Q: Which surface of the target does the binder cover?

A: The minibinder lays two helices across a patch of loops, strands and helices on HisH, an imidazole glycerol phosphate synthase subunit from Bacteroidota. All structures and outcomes here are computed, not measured.

Q: The target sequence is MKKIVIVDYGLGNLYSIEQACIHVGFPPIISGKTEDILSADYLILPGVGAFGVAMQSLKDTGLIETIKEYAKLGRPLMGVCLGMQLLFEESEEFGNNVGLGLIKGNIVKFPKYIEDQKIRIPNVGWRKIYAPANISWNETPLRDIEQERDHVYYIHSYYAKPKNIEDILCLSEYNGLEYVSGVHCNNIWGFQFHPEKSGEEGLTIYKRFLEI

The starting binder, our initial reference, is LFKLRRELMDEVTDVYRDEADAQLDDDDDDDDDDDDDDDDVFYLALMLELDEALEPVDRVFFPALRAQQ

In silico complex, binder last:
Amino acid sequence: MKKIVIVDYGLGNLYSIEQACIHVGFPPIISGKTEDILSADYLILPGVGAFGVAMQSLKDTGLIETIKEYAKLGRPLMGVCLGMQLLFEESEEFGNNVGLGLIKGNIVKFPKYIEDQKIRIPNVGWRKIYAPANISWNETPLRDIEQERDHVYYIHSYYAKPKNIEDILCLSEYNGLEYVSGVHCNNIWGFQFHPEKSGEEGLTIYKRFLEI
Amino acid sequence: LFKLRRELMDEVTDVYRDEADAQLDDDDDDDDDDDDDDDDVFYLALMLELDEALEPVDRVFFPALRAQQ
């Protein structure tokens, strides 16, 4: 039986992620204990809210080095929403905040204006996702997603700018701005949207991640 | 059930977003101020409160989905 751990560091709606995992056949545990995390076969890093608050919570619970050590084991790690952003080196949310540094790049805020039109921030709602050129989803958690048809649910004011374009797994568009909605680097996966809130298609993302 | 869950999520999201927009509309939207810190605090608080508001929806949804199988 696979040991699936959802990291509990005091932030995030863990019930929906837990139930999504159960629904697709992979019951998880929710834990903030180092031994549970380091013995996991799969690790899910959740989160909502402020980047700096989340990093402080990871620090206060002693989990920053624990998560970095897990990542070095080569086992699957998936960051969801804020959890994806924490994988990066830093965020400009409330000034500059240092992240986990597992993926090169930074987190930046959506612009107030795109082509002289004021846009609503945060980006809230259902958006399509698609692959960058020359990227196949066939052996990824997105392999059941039909590009340009299936929609995923977003709520975020900041988006990722990976330094390495090879780390970009999927993209979305908001008011004409193309932004990174998913990343993959070695054993590390991340999605800006909430797959657990993204309908039946979104639940397949958890299923396929937990089948790696 | 997935369509009903989506409709519930959309209704909660719309109500909360309208409240957020109303508070932002009270502020001067002159871009010369460029007061990102205040806006960021407000939106981050909304994201956290929205997540807490959506949890009760999921506590109904997932048991209902399992009961249909």

What happens with binder swaps Phe2 to His, Asp31 to Asn, Met47 to Glu and Leu48 to Ile?

A: Phe2 rests on target Gly199, Glu200 and Leu203, Met47 on target Ile155, and Leu48 on target Val48 and Gly49; Asp31 has no steady partner. The calculation strongly disfavors this mutant. No reliable pose emerges, leaving the cause open.

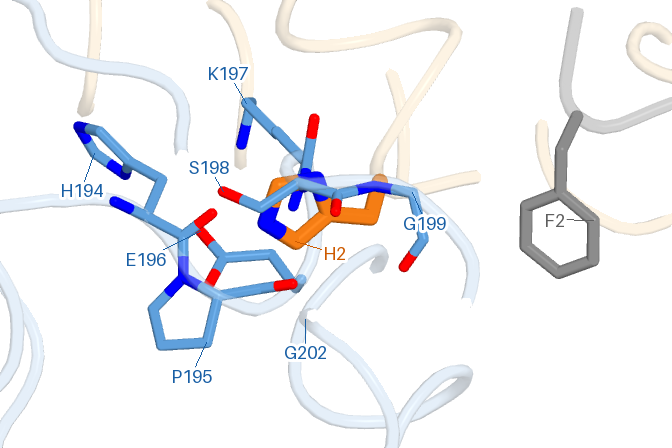
Phe2 to His is overlaid on the reference near target Gly199, with the old side chain gray, the new orange and target residues blue. These views use one predicted model apiece and draw its polar contacts as dashes; the text follows the consensus of the predictions, so the two can differ.

Q: What about Leu48 to Ile, Leu54 to Ile, Arg59 to Phe and Phe62 to Leu?

A: These second-helix residues meet the target at, respectively, Val48 and Gly49; Lys197; Tyr15; and Ser16, Gln19 and Ala20. The mutant is heavily disfavored. Its placement is uncertain, but reshaped side chains may fit poorly.

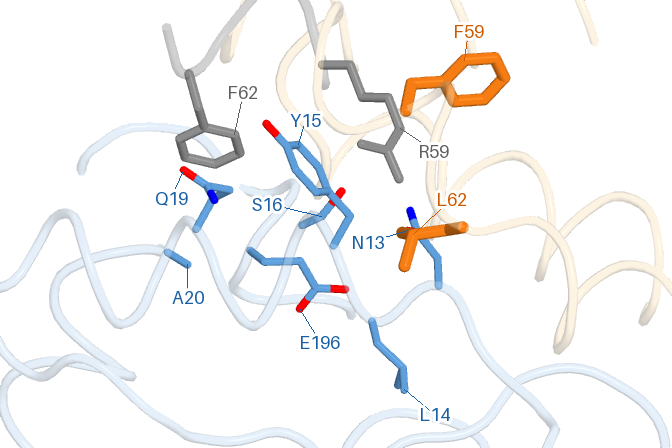
Phe62 to Leu and Arg59 to Phe are overlaid near target Tyr15 and Gln19.

Q: And Asp10 to Met, Asp21 to Gln, Leu54 to Tyr and Glu55 to Leu?

A: Asp10 hydrogen-bonds to target Trp126, Asp21 pairs with target Arg120, Leu54 touches target Lys197, and Glu55 target Asn13 and Tyr15. This set is sharply disfavored, with no dependable pose. Removing acids may cost polar contacts.

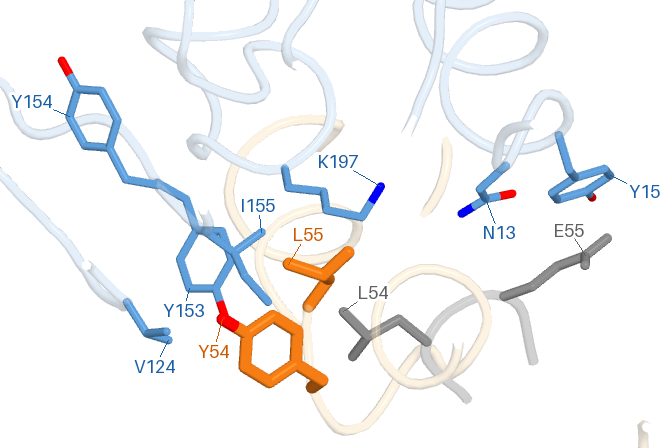
Leu54 to Tyr and Glu55 to Leu are overlaid near target Lys197 and Asn13.

Q: How do Thr13 to Ser, Val41 to Arg and Met47 to Glu fare?

A: Thr13, in the first helix, hydrogen-bonds to target Tyr153; in the second, Val41 touches target Phe94 and Met47 target Ile155. The calculation strongly favors this mutant, which becomes the reference.

Those contacts persist, while Glu47 also reaches target Pro122 and His156 and hydrogen-bonds to the backbone and side chain of target Ser157. A carboxylate plausibly satisfies donors that methionine cannot. Still, no swap is isolated, and Glu47 also appears in the disfavored first mutant.

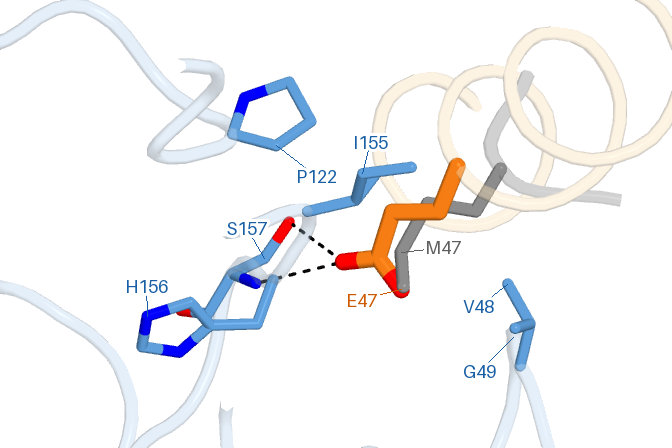
Met47 to Glu is shown beside target Pro122, Ile155, His156 and Ser157.

Q: From there, what of Ser13 to Gln, Leu50 to Pro, Glu55 to Lys and Arg59 to Phe?

A: Ser13 and Glu55 hydrogen-bond to target Tyr153 and Asn13 respectively; Leu50 covers target Val124 and Ile155, and Arg59 target Tyr15. The mutant is strongly disfavored and cannot be placed reliably. Proline may disrupt the second helix.

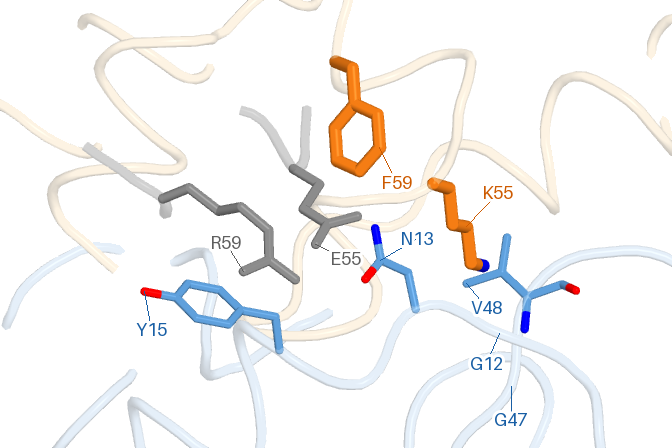
Glu55 to Lys and Arg59 to Phe are overlaid near target Asn13 and Tyr15.

Q: And Arg6 to Leu, Asp10 to Ser, Asp40 to Val and Asp58 to Ser?

A: Arg6 and Asp10 engage target Trp126, and Asp58 target Ser16. Asp40 touches the target's Phe94, pairs with its Lys109 and hydrogen-bonds to its Tyr158. The calculation heavily disfavors the combination. The pose is unresolved, perhaps because several polar anchors go together.

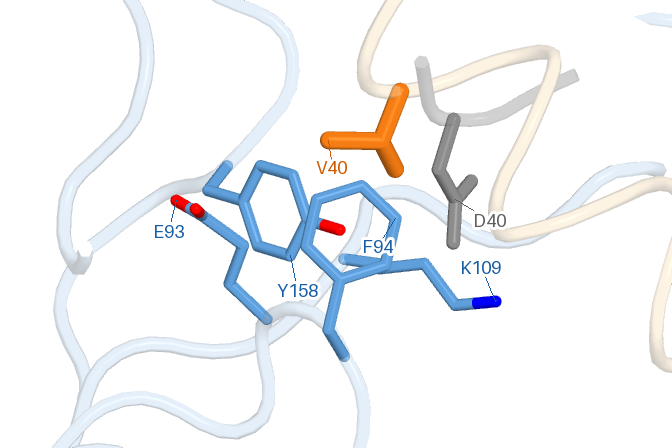
Asp40 to Val is overlaid near target Phe94, Lys109 and Tyr158.

Q: What about Arg6 to Ala, Asp10 to Glu and Leu54 to Pro?

A: The first two contact target Trp126, while Leu54 now lies against target Tyr153. This mutant is disfavored by a wide margin, with no clear pose. Proline, lacking a backbone amide hydrogen, could destabilize the helix.

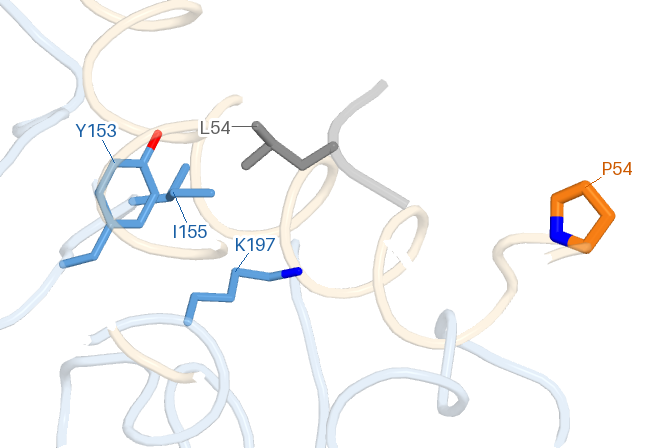
Leu54 to Pro is overlaid near target Tyr153.

Q: And Leu24 to Gly, Leu54 to Met and Glu55 to Trp?

A: Leu24 touches target Lys118, also through a backbone hydrogen bond; Leu54 meets target Tyr153, and Glu55 target Asn13. The set is strongly disfavored and its placement doubtful. Glycine may loosen the first helix, and tryptophan may crowd a polar site.

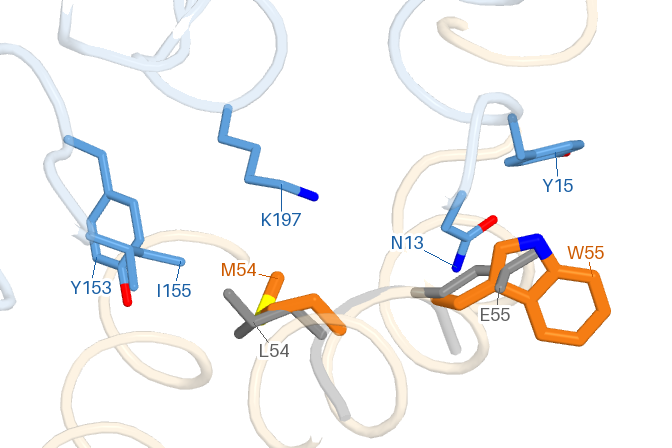
Glu55 to Trp and Leu54 to Met are overlaid near target Asn13 and Tyr153.

Q: What follows from Phe2 to Leu, Asp40 to Leu, Arg59 to Ile and Phe62 to Trp?

A: Their target partners include Leu203, Lys109, Tyr15 and Ala20, respectively. The calculation sharply disfavors this mutant and settles on no pose. Losing Asp40's salt bridge is one possible cause.

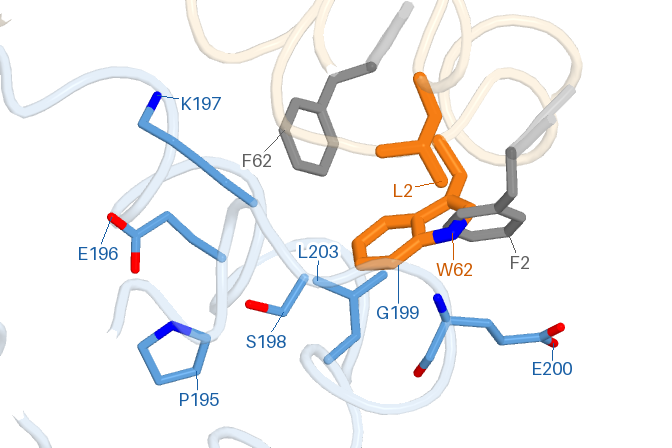
Phe62 to Trp and Phe2 to Leu are overlaid near target Glu196 and Leu203.

Q: How about Asp28 to Arg, Asp32 to Gly, Tyr43 to Ile and Leu48 to Ile?

A: In the binder's loop, Asp28 pairs with target Lys118 and Asp32 has no regular partner. Tyr43 touches target Ile121, and Leu48 target Val48. The mutant is heavily disfavored, without a trustworthy pose. Isoleucine's branching near the backbone may not suit position 48.

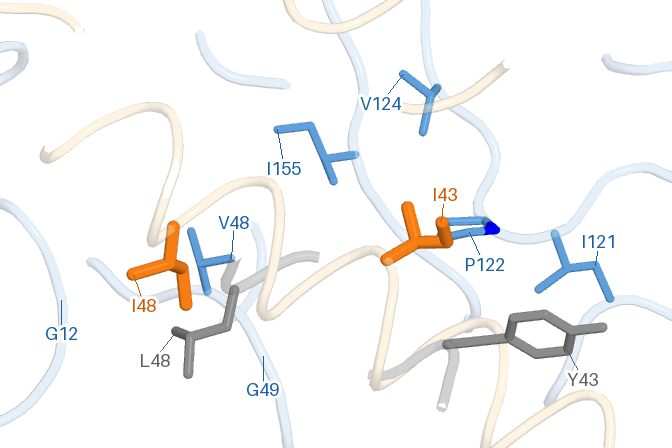
Tyr43 to Ile and Leu48 to Ile are overlaid near target Ile121 and Val48.

Q: And Phe2 to Met, Met9 to Gln and Asp51 to Tyr?

A: Phe2 covers the patch around target Gly199, Met9 nestles among target Trp126, Tyr153 and Lys197, and Asp51 touches target Val48. These swaps are strongly disfavored. The geometry is uncertain, but polar glutamine may suit those aromatic neighbors less than methionine.

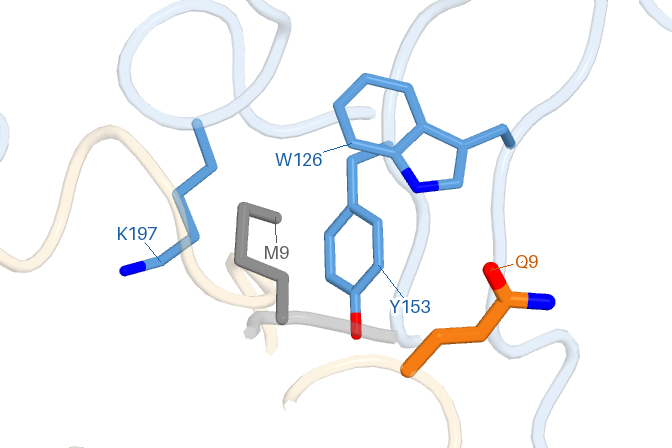
Met9 to Gln is overlaid near target Trp126, Tyr153 and Lys197.

Q: What of Phe2 to Arg, Arg5 to Tyr, Ser13 to Ile and Leu24 to Trp?

A: Phe2 covers the same patch; the others hydrogen-bond to the target's Glu196 backbone, Tyr153 and Lys118, respectively. The calculation strongly disfavors the mutant. Arg2 forms a salt bridge with target Glu201, Tyr5 meets target Lys197 and Gly199, Ile13 meets target Val124 and Tyr153, and Trp24 only grazes target Lys118. These contacts apparently cannot replace the lost hydrogen bonds and packing.

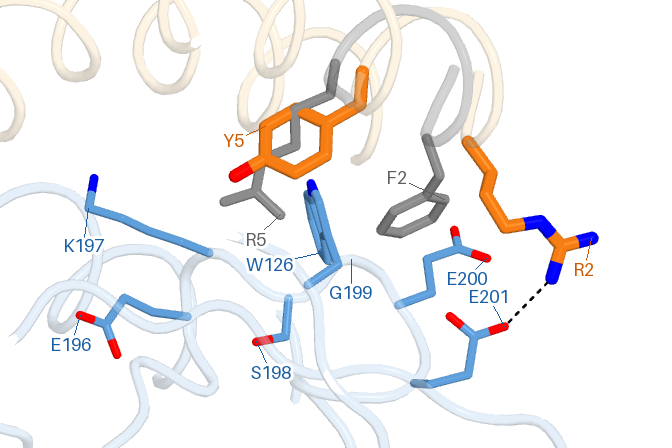
Arg5 to Tyr and Phe2 to Arg are shown near target Lys197 and Glu201.

Q: And Asp28 to Arg, Asp39 to Asn, Tyr43 to Ile and Asp51 to Asn?

A: Asp28 pairs with target Lys118, Asp39 brushes target Lys112, Tyr43 touches target Ile121, and Asp51 target Val48. This mutant is favored by the calculation and becomes the reference.

Ile43 now rests on target Pro122, Asn51 stays against target Val48, and Arg28 and Asn39 lack steady partners. Binder Asp18 and Asp25 gain salt bridges to target Arg120 and Lys118. Trimming this very acidic binder's charge may help, though Arg28 and Ile43 also occur in a disfavored mutant.

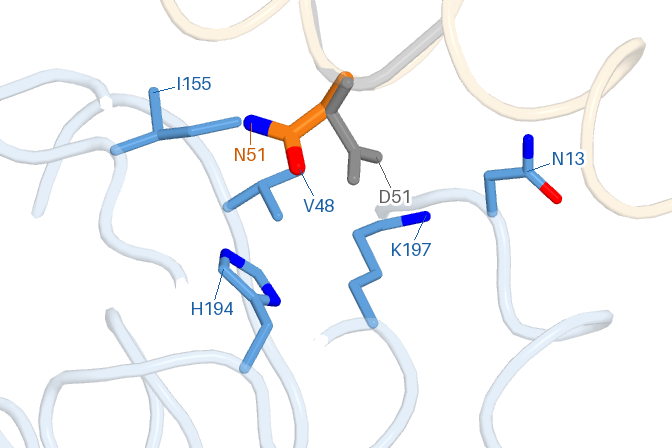
Asp51 to Asn is shown near target Asn13 and Val48.

Q: What about Phe2 to Glu, Arg5 to Glu, Ile43 to Val and Leu54 to Phe?

A: Their target partners include Glu200, Glu196, Pro122 and Tyr153, respectively. The set is heavily disfavored, with no reliable placement. The new acids may repel those target glutamates.

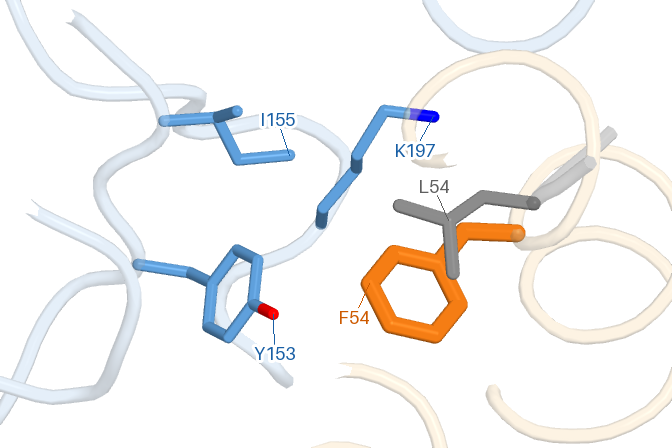
Leu54 to Phe is shown near target Tyr153.

Q: And Phe2 to Tyr, Arg59 to Phe and Arg66 to Trp?

A: Phe2 covers target Gly199, Glu200 and Leu203, Arg59 touches target Tyr15, and Arg66 hydrogen-bonds to target Gln19. The calculation strongly disfavors this mutant. Tyr2 keeps only target Glu200, adding a hydrogen bond; Phe59 meets target Tyr15 and Gln19, and Trp66 target His23. Binder positions 5 and 66 lose their hydrogen bonds, which may outweigh the gains.

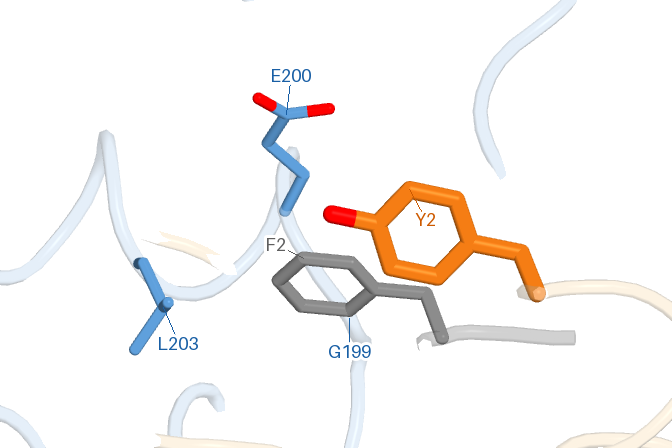
Phe2 to Tyr is shown near target Gly199, Glu200 and Leu203.

Q: Which design comes out best?

A: Strongly favored over the start, it carries Thr13 to Ser, Asp28 to Arg, Asp39 to Asn, Val41 to Arg, Tyr43 to Ile, Met47 to Glu and Asp51 to Asn.

Its sequence is LFKLRRELMDEVSDVYRDEADAQLDDDRDDDDDDDDDDNDRFILALELELNEALEPVDRVFFPALRAQQ

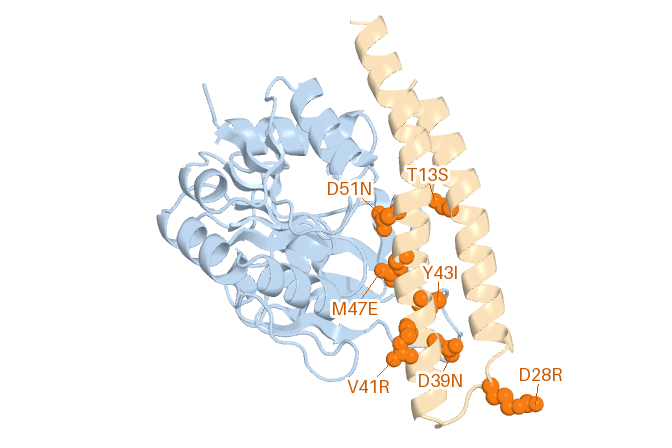
The final complex shows the target pale blue, the binder pale orange and changed side chains as orange spheres.

Q: What does this target want from a binder?

A: The predictions favor nonpolar packing interspersed with well-placed polar groups. Binder Phe2, Met9, Leu50, Leu54 and Phe62 supply packing, around target Leu203, Trp126, Ile155, Tyr153 and Ala20 respectively. Binder Asp10, Ser13, Glu47 and Glu55 hydrogen-bond to target Trp126, Tyr153, Ser157 and Asn13. Binder acids at 18, 21, 25 and 40 complement target Arg120, Lys118 and Lys109.

The predictions disfavor mutants that replace binder Phe2, Asp10, Asp40, Leu54, Glu55 or Arg59, put isoleucine at 48, or put proline in the second helix. Because every swap comes with others, these preferences describe combinations, and each residue's share remains uncertain.